Fitting a nanobody to a LytR/AlgR family response regulator

The site on this target, a response regulator of the LytR/AlgR family, poses a mixed chemical problem. Its strands carry tyrosines and aliphatic side chains, with lysines and acidic residues close by. A binder must cover the oily parts while giving a partner to any polar group that it takes away from water.

The target sequence is: MTYQQNFTFIKTDKKLIKLNFDDILFVKGLGNYVEIFVKNNKKYVYYKTLKDLIDKLPDEFMRVHNSNIVNLKNVEYIEDNHLIIGEHKITIAKSYKDCLLSSIDKLLL

The starting nanobody is: DVQLVESGGGLVQPGGSLRLSCAASGFTFSTYDMGWFRQAPGKEREFIGGIEWDGGTTYYAVSVKGRFTISRDNSKNTLYLQMNSLRPEDTAVYYCAAFRVGRGIVPVEDFYWGQGTLVTVSS

Predicted structure:
Amino acid sequence: MTYQQNFTFIKTDKKLIKLNFDDILFVKGLGNYVEIFVKNNKKYVYYKTLKDLIDKLPDEFMRVHNSNIVNLKNVEYIEDNHLIIGEHKITIAKSYKDCLLSSIDKLLL
Amino acid sequence: DVQLVESGGGLVQPGGSLRLSCAASGFTFSTYDMGWFRQAPGKEREFIGGIEWDGGTTYYAVSVKGRFTISRDNSKNTLYLQMNSLRPEDTAVYYCAAFRVGRGIVPVEDFYWGQGTLVTVSS
Repeated sequence: MTYQQNFTFIKTDKKLIKLNFDDILFVKGLGNYVEIFVKNNKKYVYYKTLKDLIDKLPDEFMRVHNSNIVNLKNVEYIEDNHLIIGEHKITIAKSYKDCLLSSIDKLLL
Repeated sequence: DVQLVESGGGLVQPGGSLRLSCAASGFTFSTYDMGWFRQAPGKEREFIGGIEWDGGTTYYAVSVKGRFTISRDNSKNTLYLQMNSLRPEDTAVYYCAAFRVGRGIVPVEDFYWGQGTLVTVSS
């Protein structure tokens, strides 16, 4: 029996929508809620802060800015203090850089 | 029965200002958070800022912070966007949206949406 899940369900008025964590690109903070960016131009809003949400996400999700959590699985490259995920360019804030680089160092060949 | 109607769009020169309004009907406006989104030609719809149901907290995308101001008047069921120091890259169709906080995860497609108002920033 596994206690770690790779997906969640989102309940709407008429249906349950399956959301695979691997399909999440990044999460952007919007005051008391977050905007979840997903593959195929899908977006969701959730009443959570980034601080509270990060504990519910798998380990490959990293906070890189006061306003952003990224899914490292979907990062294409990192350049000039930015993470590139498709058409999105996510700034790495100074206070998060050391933790991010430490996590990436464990993944270096 | 739910309607959001944007107005105030138009043509403006770079550096100019516009004020957009969003008139709401068919729901209890004062219990919904409100947001402004925009969509430039060929681009994804972008969240640019929002305001909580009681007007107590506003928040803005980095691209517009310091230039745009969101406010609401719950007695008139109206949301506002004051846009200052406009740039050509602000050219887009601007949409207002309404959503309920505290209902868990909500697909953006399930928000109440307006039909949009075009803002063109060009010399």

All structures and binding changes here are computed predictions, not experimental observations. Residues are numbered sequentially along each chain, not by an antibody scheme. Every change is in the binder, and each mutant is built on and compared with the reference, the best design so far.

At the start, the backbone of CDR3 residues V106 and V108 hydrogen-bonds to that of target V45 and K43, much as neighboring strands pair in a sheet. Binder I105 lies against target I10, Y44 and Y46, while binder Y59, F99 and V101 gather around target Y33.

With Y59I+V101F+V108F installed, the nanobody is predicted to be a far inferior binder. In the reference, Y59 in CDR2 covers target L30, G31 and Y33 and hydrogen-bonds to that tyrosine. In CDR3, V101 meets target Y33 and Y47, and V108 rests on target K43. Isoleucine cannot make the side-chain hydrogen bond, and the phenylalanines need more room than valines. Either could matter, but the mutant cannot be placed reliably on the target, so its contacts are unknown.

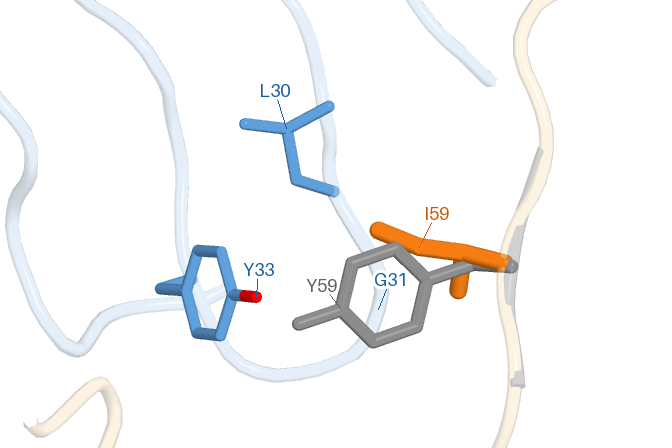
Y59I near target L30, G31 and Y33, with the mutant laid onto the earlier pose, the old side chain in gray, the new one in orange and target residues in blue. These views use one predicted model apiece and draw its polar contacts as dashes; the text follows the consensus of the predictions, so the two can differ.

Next to the reference, R103Y+I105P+E109D is predicted to bind far better. All three changes are in CDR3. P105 keeps the contacts of isoleucine with target I10, Y44 and Y46 and adds target I36, while positions 103 and 109 have no lasting contact before or after. Binder E52 also gains a hydrogen bond to target Y47. Proline is nonpolar and restricts the backbone, so it may both fill this patch and steady the loop, although this mutant alone cannot assign the credit. All three changes are carried forward.

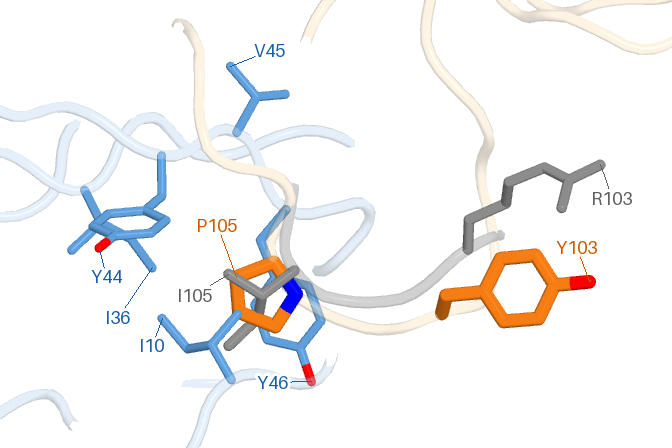
I105P and R103Y, shown with target I10, I36, Y44 and Y46.

With E52R+F111M introduced, the modelled affinity rises. In CDR2, R52 stays against target Y47 without the hydrogen bond that glutamate made, and in CDR3, M111 takes over the contact with target V45. The gains appear nearby: binder F47 reaches target Y33, the backbone of binder I51 hydrogen-bonds to the same tyrosine, and binder Y59 bonds to target Y47. The flexible new side chains may let their neighbors settle more closely. This mutant becomes the reference.

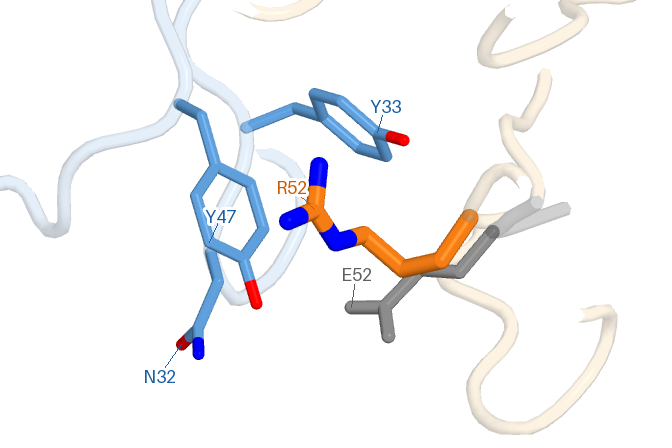
E52R beside target N32, Y33 and Y47.

Y59N+M111V pushes predicted binding downward. N59 still meets target G31, N32 and Y33 and bonds to the backbone of that asparagine, but it no longer reaches target Y47. V111 loses the contact that methionine had with target V45. Both replacements are shorter, so lost reach is a plausible cause.

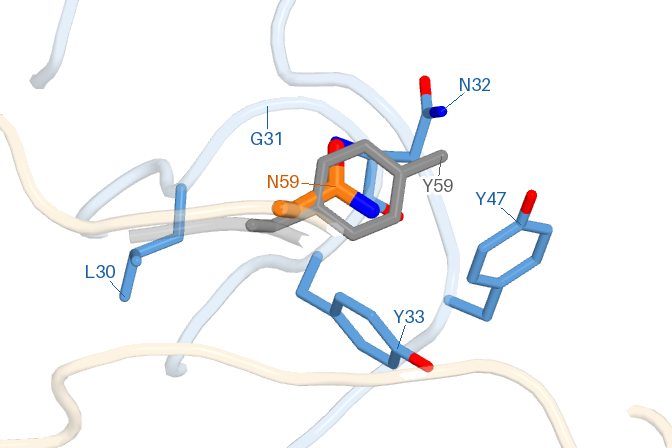
Y59N among target G31, N32, Y33 and Y47.

The computed effect of Y59I+F99L is a large decrease in binding. I59 retains only target Y33 and gives up the hydrogen bonds to target N32 and Y47. In CDR3, L99 merely grazes target Y33 and V45, where phenylalanine sat firmly. Binder R100 gains a salt bridge to target D13, but framework residues E44 and R45 lose their bonds to target K43, and binder F47 leaves target V45. Swapping both rings for branched side chains seems to unsettle the wider interface.

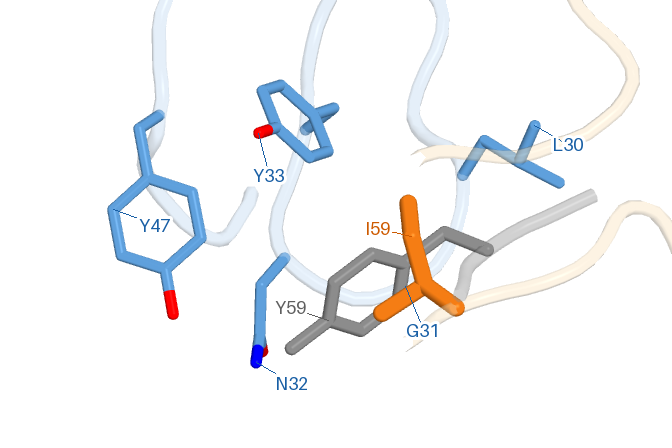
Y59I with target G31, N32, Y33 and Y47.

Carrying R52N+P105I+V108E, the nanobody is expected to be a much poorer binder. The changes remove the arginine on target Y47 and the proline in the nonpolar patch, and put a charge where valine lay on target K43 and Y44. Glutamate near a lysine might look attractive, but shielding a charge from water is costly. No dependable bound structure emerges to show which change does the harm.

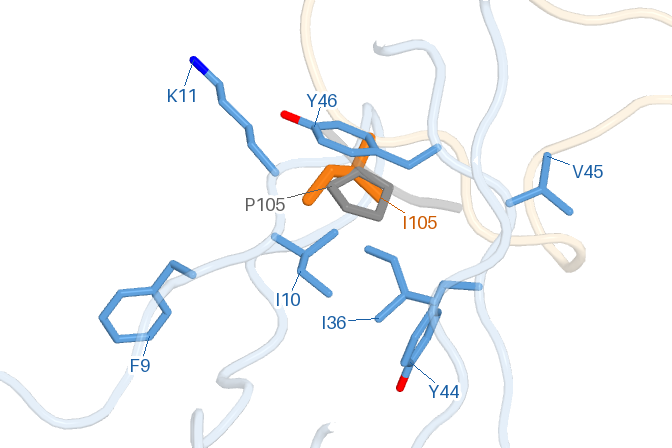
P105I near target I10, I36, Y44 and Y46.

Compared with the reference, Y59L+F99L binds far worse in the prediction. L59 touches target L30 and Y33 but lacks the bonds to target N32 and Y47, and L99 keeps target Y33 while losing target V45. The salt bridge from binder R100 to target D13 appears again, yet binder R45 and I51 lose their backbone hydrogen bonds. Alongside L99, neither aliphatic residue tried at 59 preserves the interface.

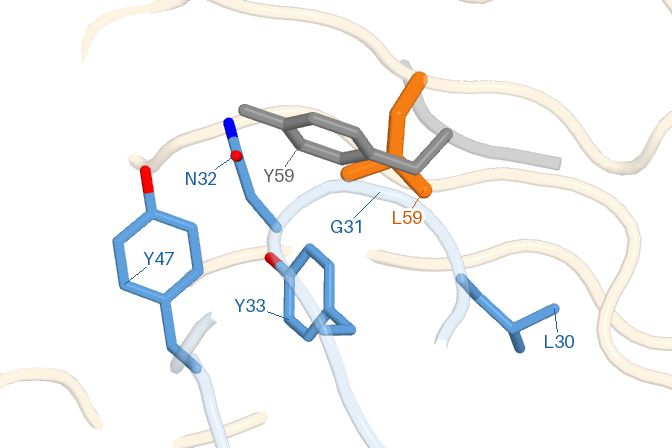
Y59L beside target L30, N32, Y33 and Y47.

With R52N+V108T introduced, the computed affinity falls sharply. N52 loses touch with target Y47, and its binder neighbor I51 loses the backbone bond to target Y33. T108 keeps the backbone pairing with target K43 and adds another hydrogen bond there, but no longer rests on target Y44. The extra bond apparently cannot repay the losses, perhaps because a hydroxyl already has good partners in water.

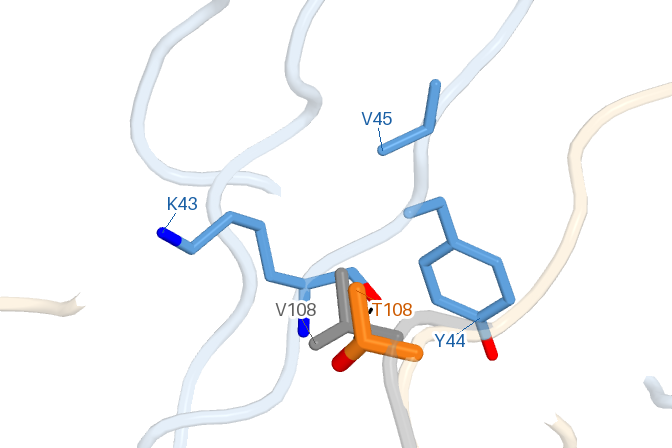
V108T alongside target K43, Y44 and V45.

F99L+V108M moves modelled binding down. L99 still contacts target Y33 and V45, and M108 holds on to target K43 while trading target Y44 for V45. Elsewhere, binder R45 and I51 lose their backbone bonds, and binder F47 leaves target V45. The losses at binder R45 and F47 recur in each mutant containing F99L, which suggests that the phenylalanine helps seat the framework.

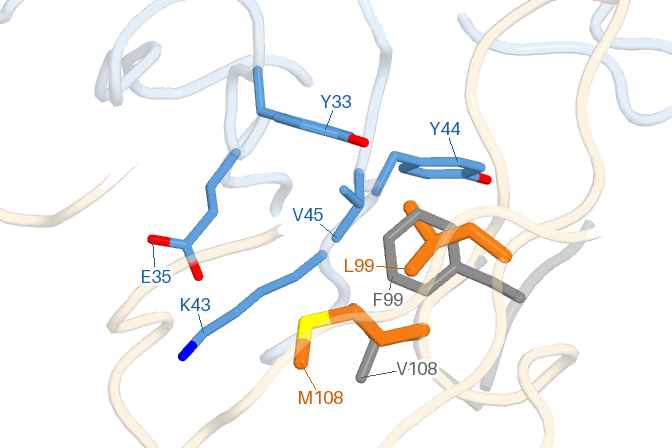
V108M and F99L with target Y33, K43, Y44 and V45.

For Y103N+V108I, the predicted change in binding is about nil. Binder Y103 leans on target K11 in the current reference, whereas N103 only brushes target Y46. I108 preserves both the backbone pairing and the packing with target K43. Isoleucine is nonpolar and beta-branched like valine, which probably suits this strand-like stretch. The reference stays.

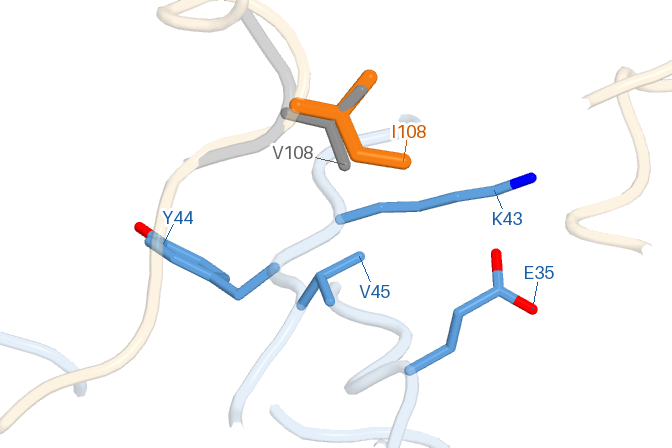
V108I near target E35, K43, Y44 and V45.

With R52L+Y103M+P105W in place, the nanobody is predicted to be a far weaker binder. W105 spreads beyond the proline's patch to target V34, V45 and L53 and makes a backbone bond with target K11. M103 moves from target K11 to D13, and L52 from target Y47 to Y33. Meanwhile, binder I51 loses its bond to target Y33, binder F99 leaves target V45, and binder V108 leaves target Y44. The bulky tryptophan may win local contacts at the expense of the overall fit.

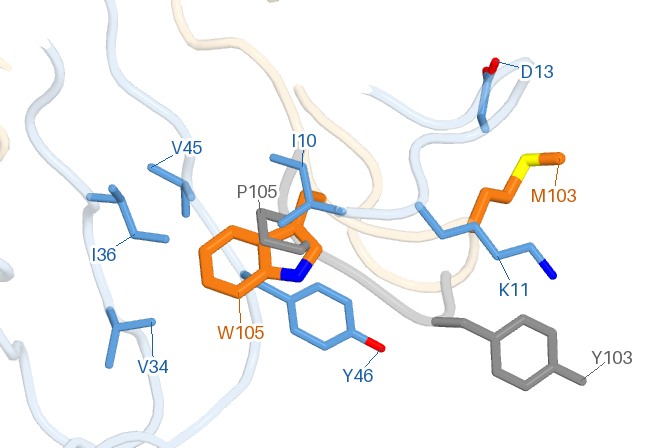
P105W and Y103M with target I10, K11, D13, V34, I36 and Y46.

Next to the reference, R52E+P105I+M111F is expected to bind far worse. It restores the starting residues facing target Y47, the patch around target I36, and target V45, and its position on the target is too uncertain to read contacts from. It differs from the earlier R103Y+I105P+E109D design only in having isoleucine at 105. That design has a defined interface, which points to the proline as an important support.

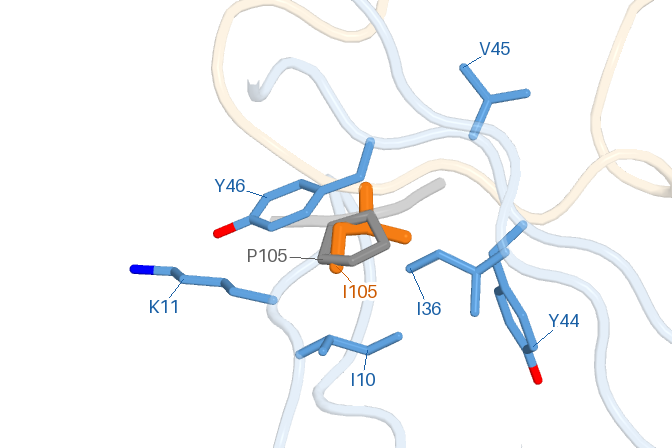
P105I among target I10, I36, Y44 and Y46.

With I51L+Y103W introduced, the predicted affinity drops. In CDR2, L51 loses the backbone bond to target Y33 and hardly meets it, while W103 only skims target K11, where tyrosine rested. Binder Y59 lets go of target Y47, and binder E44 comes near the like-charged target E87. A side-chain swap can thus accompany the loss of a backbone bond, presumably by shifting the main chain.

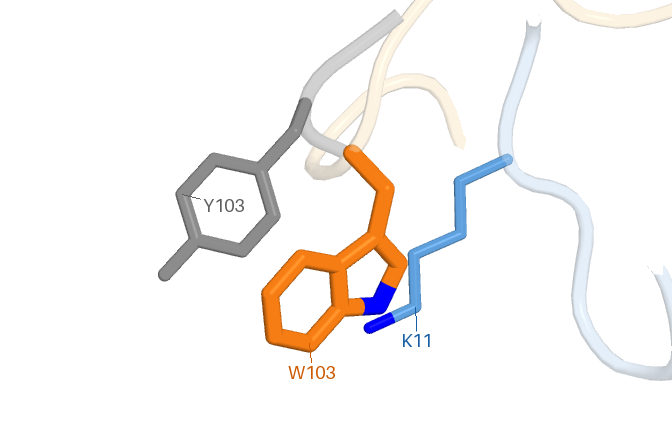
Y103W next to target K11.

D33G+Y59G+F99Y leaves computed binding about where it was. In CDR1, glycine gives up the packing and hydrogen bond of binder D33 with target Y33. G59 keeps only faint contact around target N32, and Y99 only faint contact with target Y33. However, binder T57 now lies on target N32 and bonds to target Y47, and the backbone of binder R52 bonds to target Y33. CDR2 appears to compensate, so Y59 is not indispensable. The changes are not kept.

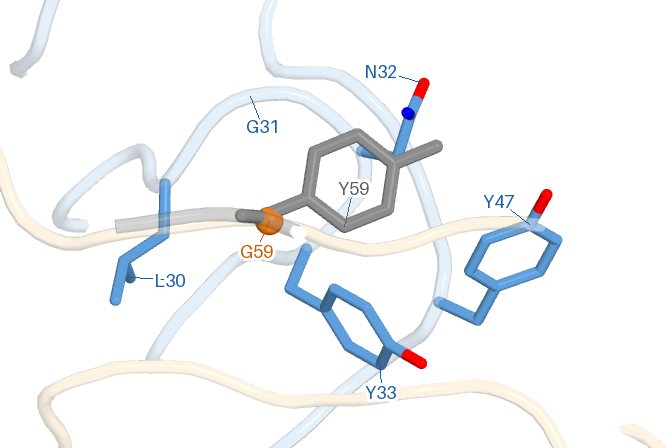
Y59G with target L30, N32, Y33 and Y47.

The modelled result of D33V+M111F is a large loss of binding. V33 still touches target Y33 but cannot hydrogen-bond as aspartate did, and F111 contacts target V45 as methionine did. Binder E44 and R45 lose their bonds to target K43, and binder F47 leaves target V45. Since the preceding mutant tolerates losing the aspartate, a poor fit of the new side chains is a likelier cause than the missing bond alone.

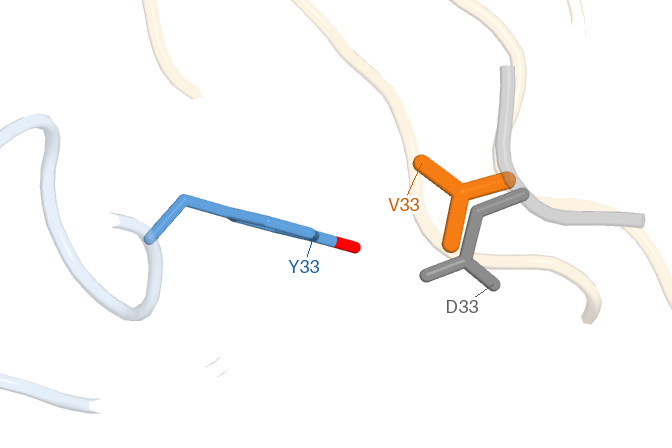
Binder change D33V beside target Y33.

With T58A+V106Y installed, the nanobody is predicted to be a superior binder. Position 58 in CDR2 has no persistent target contact in either form. Y106 keeps valine's backbone pairing with target V45, and it also lies on target T12 and D13 and hydrogen-bonds to the aspartate. Binder D110 gains a backbone bond to target K14, although binder Y59 loses its bond to target Y47. A ring tipped with a hydroxyl plausibly suits this polar target loop, but T58A may contribute too. Both changes enter the reference.

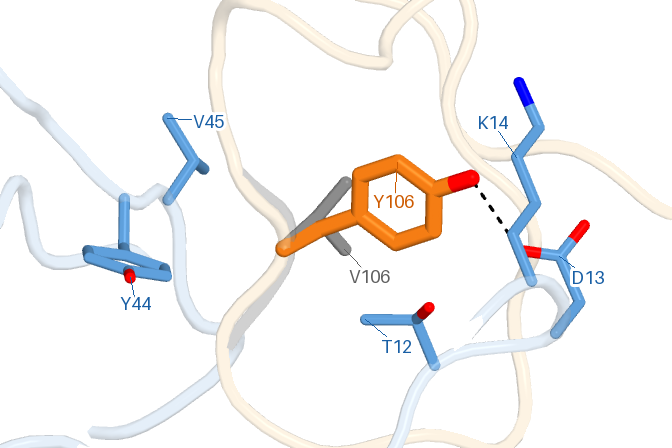
V106Y with target T12, D13, K14 and V45.

Against this new reference, Y106W+P107S is computed to bind far worse. W106 retains the backbone pairing but loses the tyrosine's contacts with target T12 and D13. Next along CDR3, S107 touches only target Y44, whereas proline also covered target T12 and I17. Binder G104 gains a backbone bond with target K11, but binder E44 loses its salt bridge and binder I51 its backbone bond. A poorly matched ring and a looser loop could both be responsible.

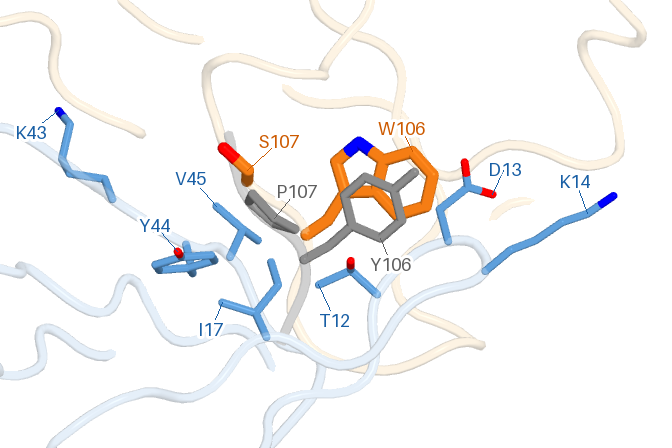
Y106W and P107S near target T12, D13, I17 and Y44.

The best design overall carries E52R+T58A+R103Y+I105P+V106Y+E109D+F111M. It is predicted to bind far better than the starting nanobody, and its interface is modelled with confidence.

Its sequence is: DVQLVESGGGLVQPGGSLRLSCAASGFTFSTYDMGWFRQAPGKEREFIGGIRWDGGTAYYAVSVKGRFTISRDNSKNTLYLQMNSLRPEDTAVYYCAAFRVGYGPYPVDDMYWGQGTLVTVSS

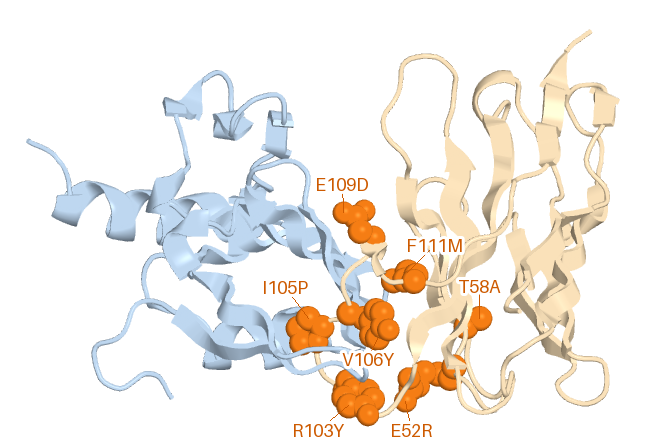
The whole final complex, with the target in pale blue, the binder in pale orange and side chains that differ from the start as orange spheres.

The predictions favor a binder whose CDR3 pairs its backbone, at 106 and 108, with target V45 and K43. Around that pairing, they favor proline at 105 for the patch of target I10, I36, Y44 and Y46, tyrosine at 106 for target T12 and D13, proline at 107, and a nonpolar beta-branched residue at 108. Around target Y33, V45 and Y47, the preferred binder has phenylalanine at 99, methionine at 111, isoleucine at 51 and arginine at 52. Binder D33 and Y59 supply hydrogen bonds there, though other CDR2 contacts can stand in.

The designs predicted to bind worse include those with leucine at 99, aliphatic residues at 59, isoleucine or tryptophan at 105, polar residues at 108, or tryptophan at 106 with serine at 107. Most of these changes come in combinations, so each warning is an inference. Throughout, the predictions favor adding contacts while preserving the framework's hold on target K43 and V45.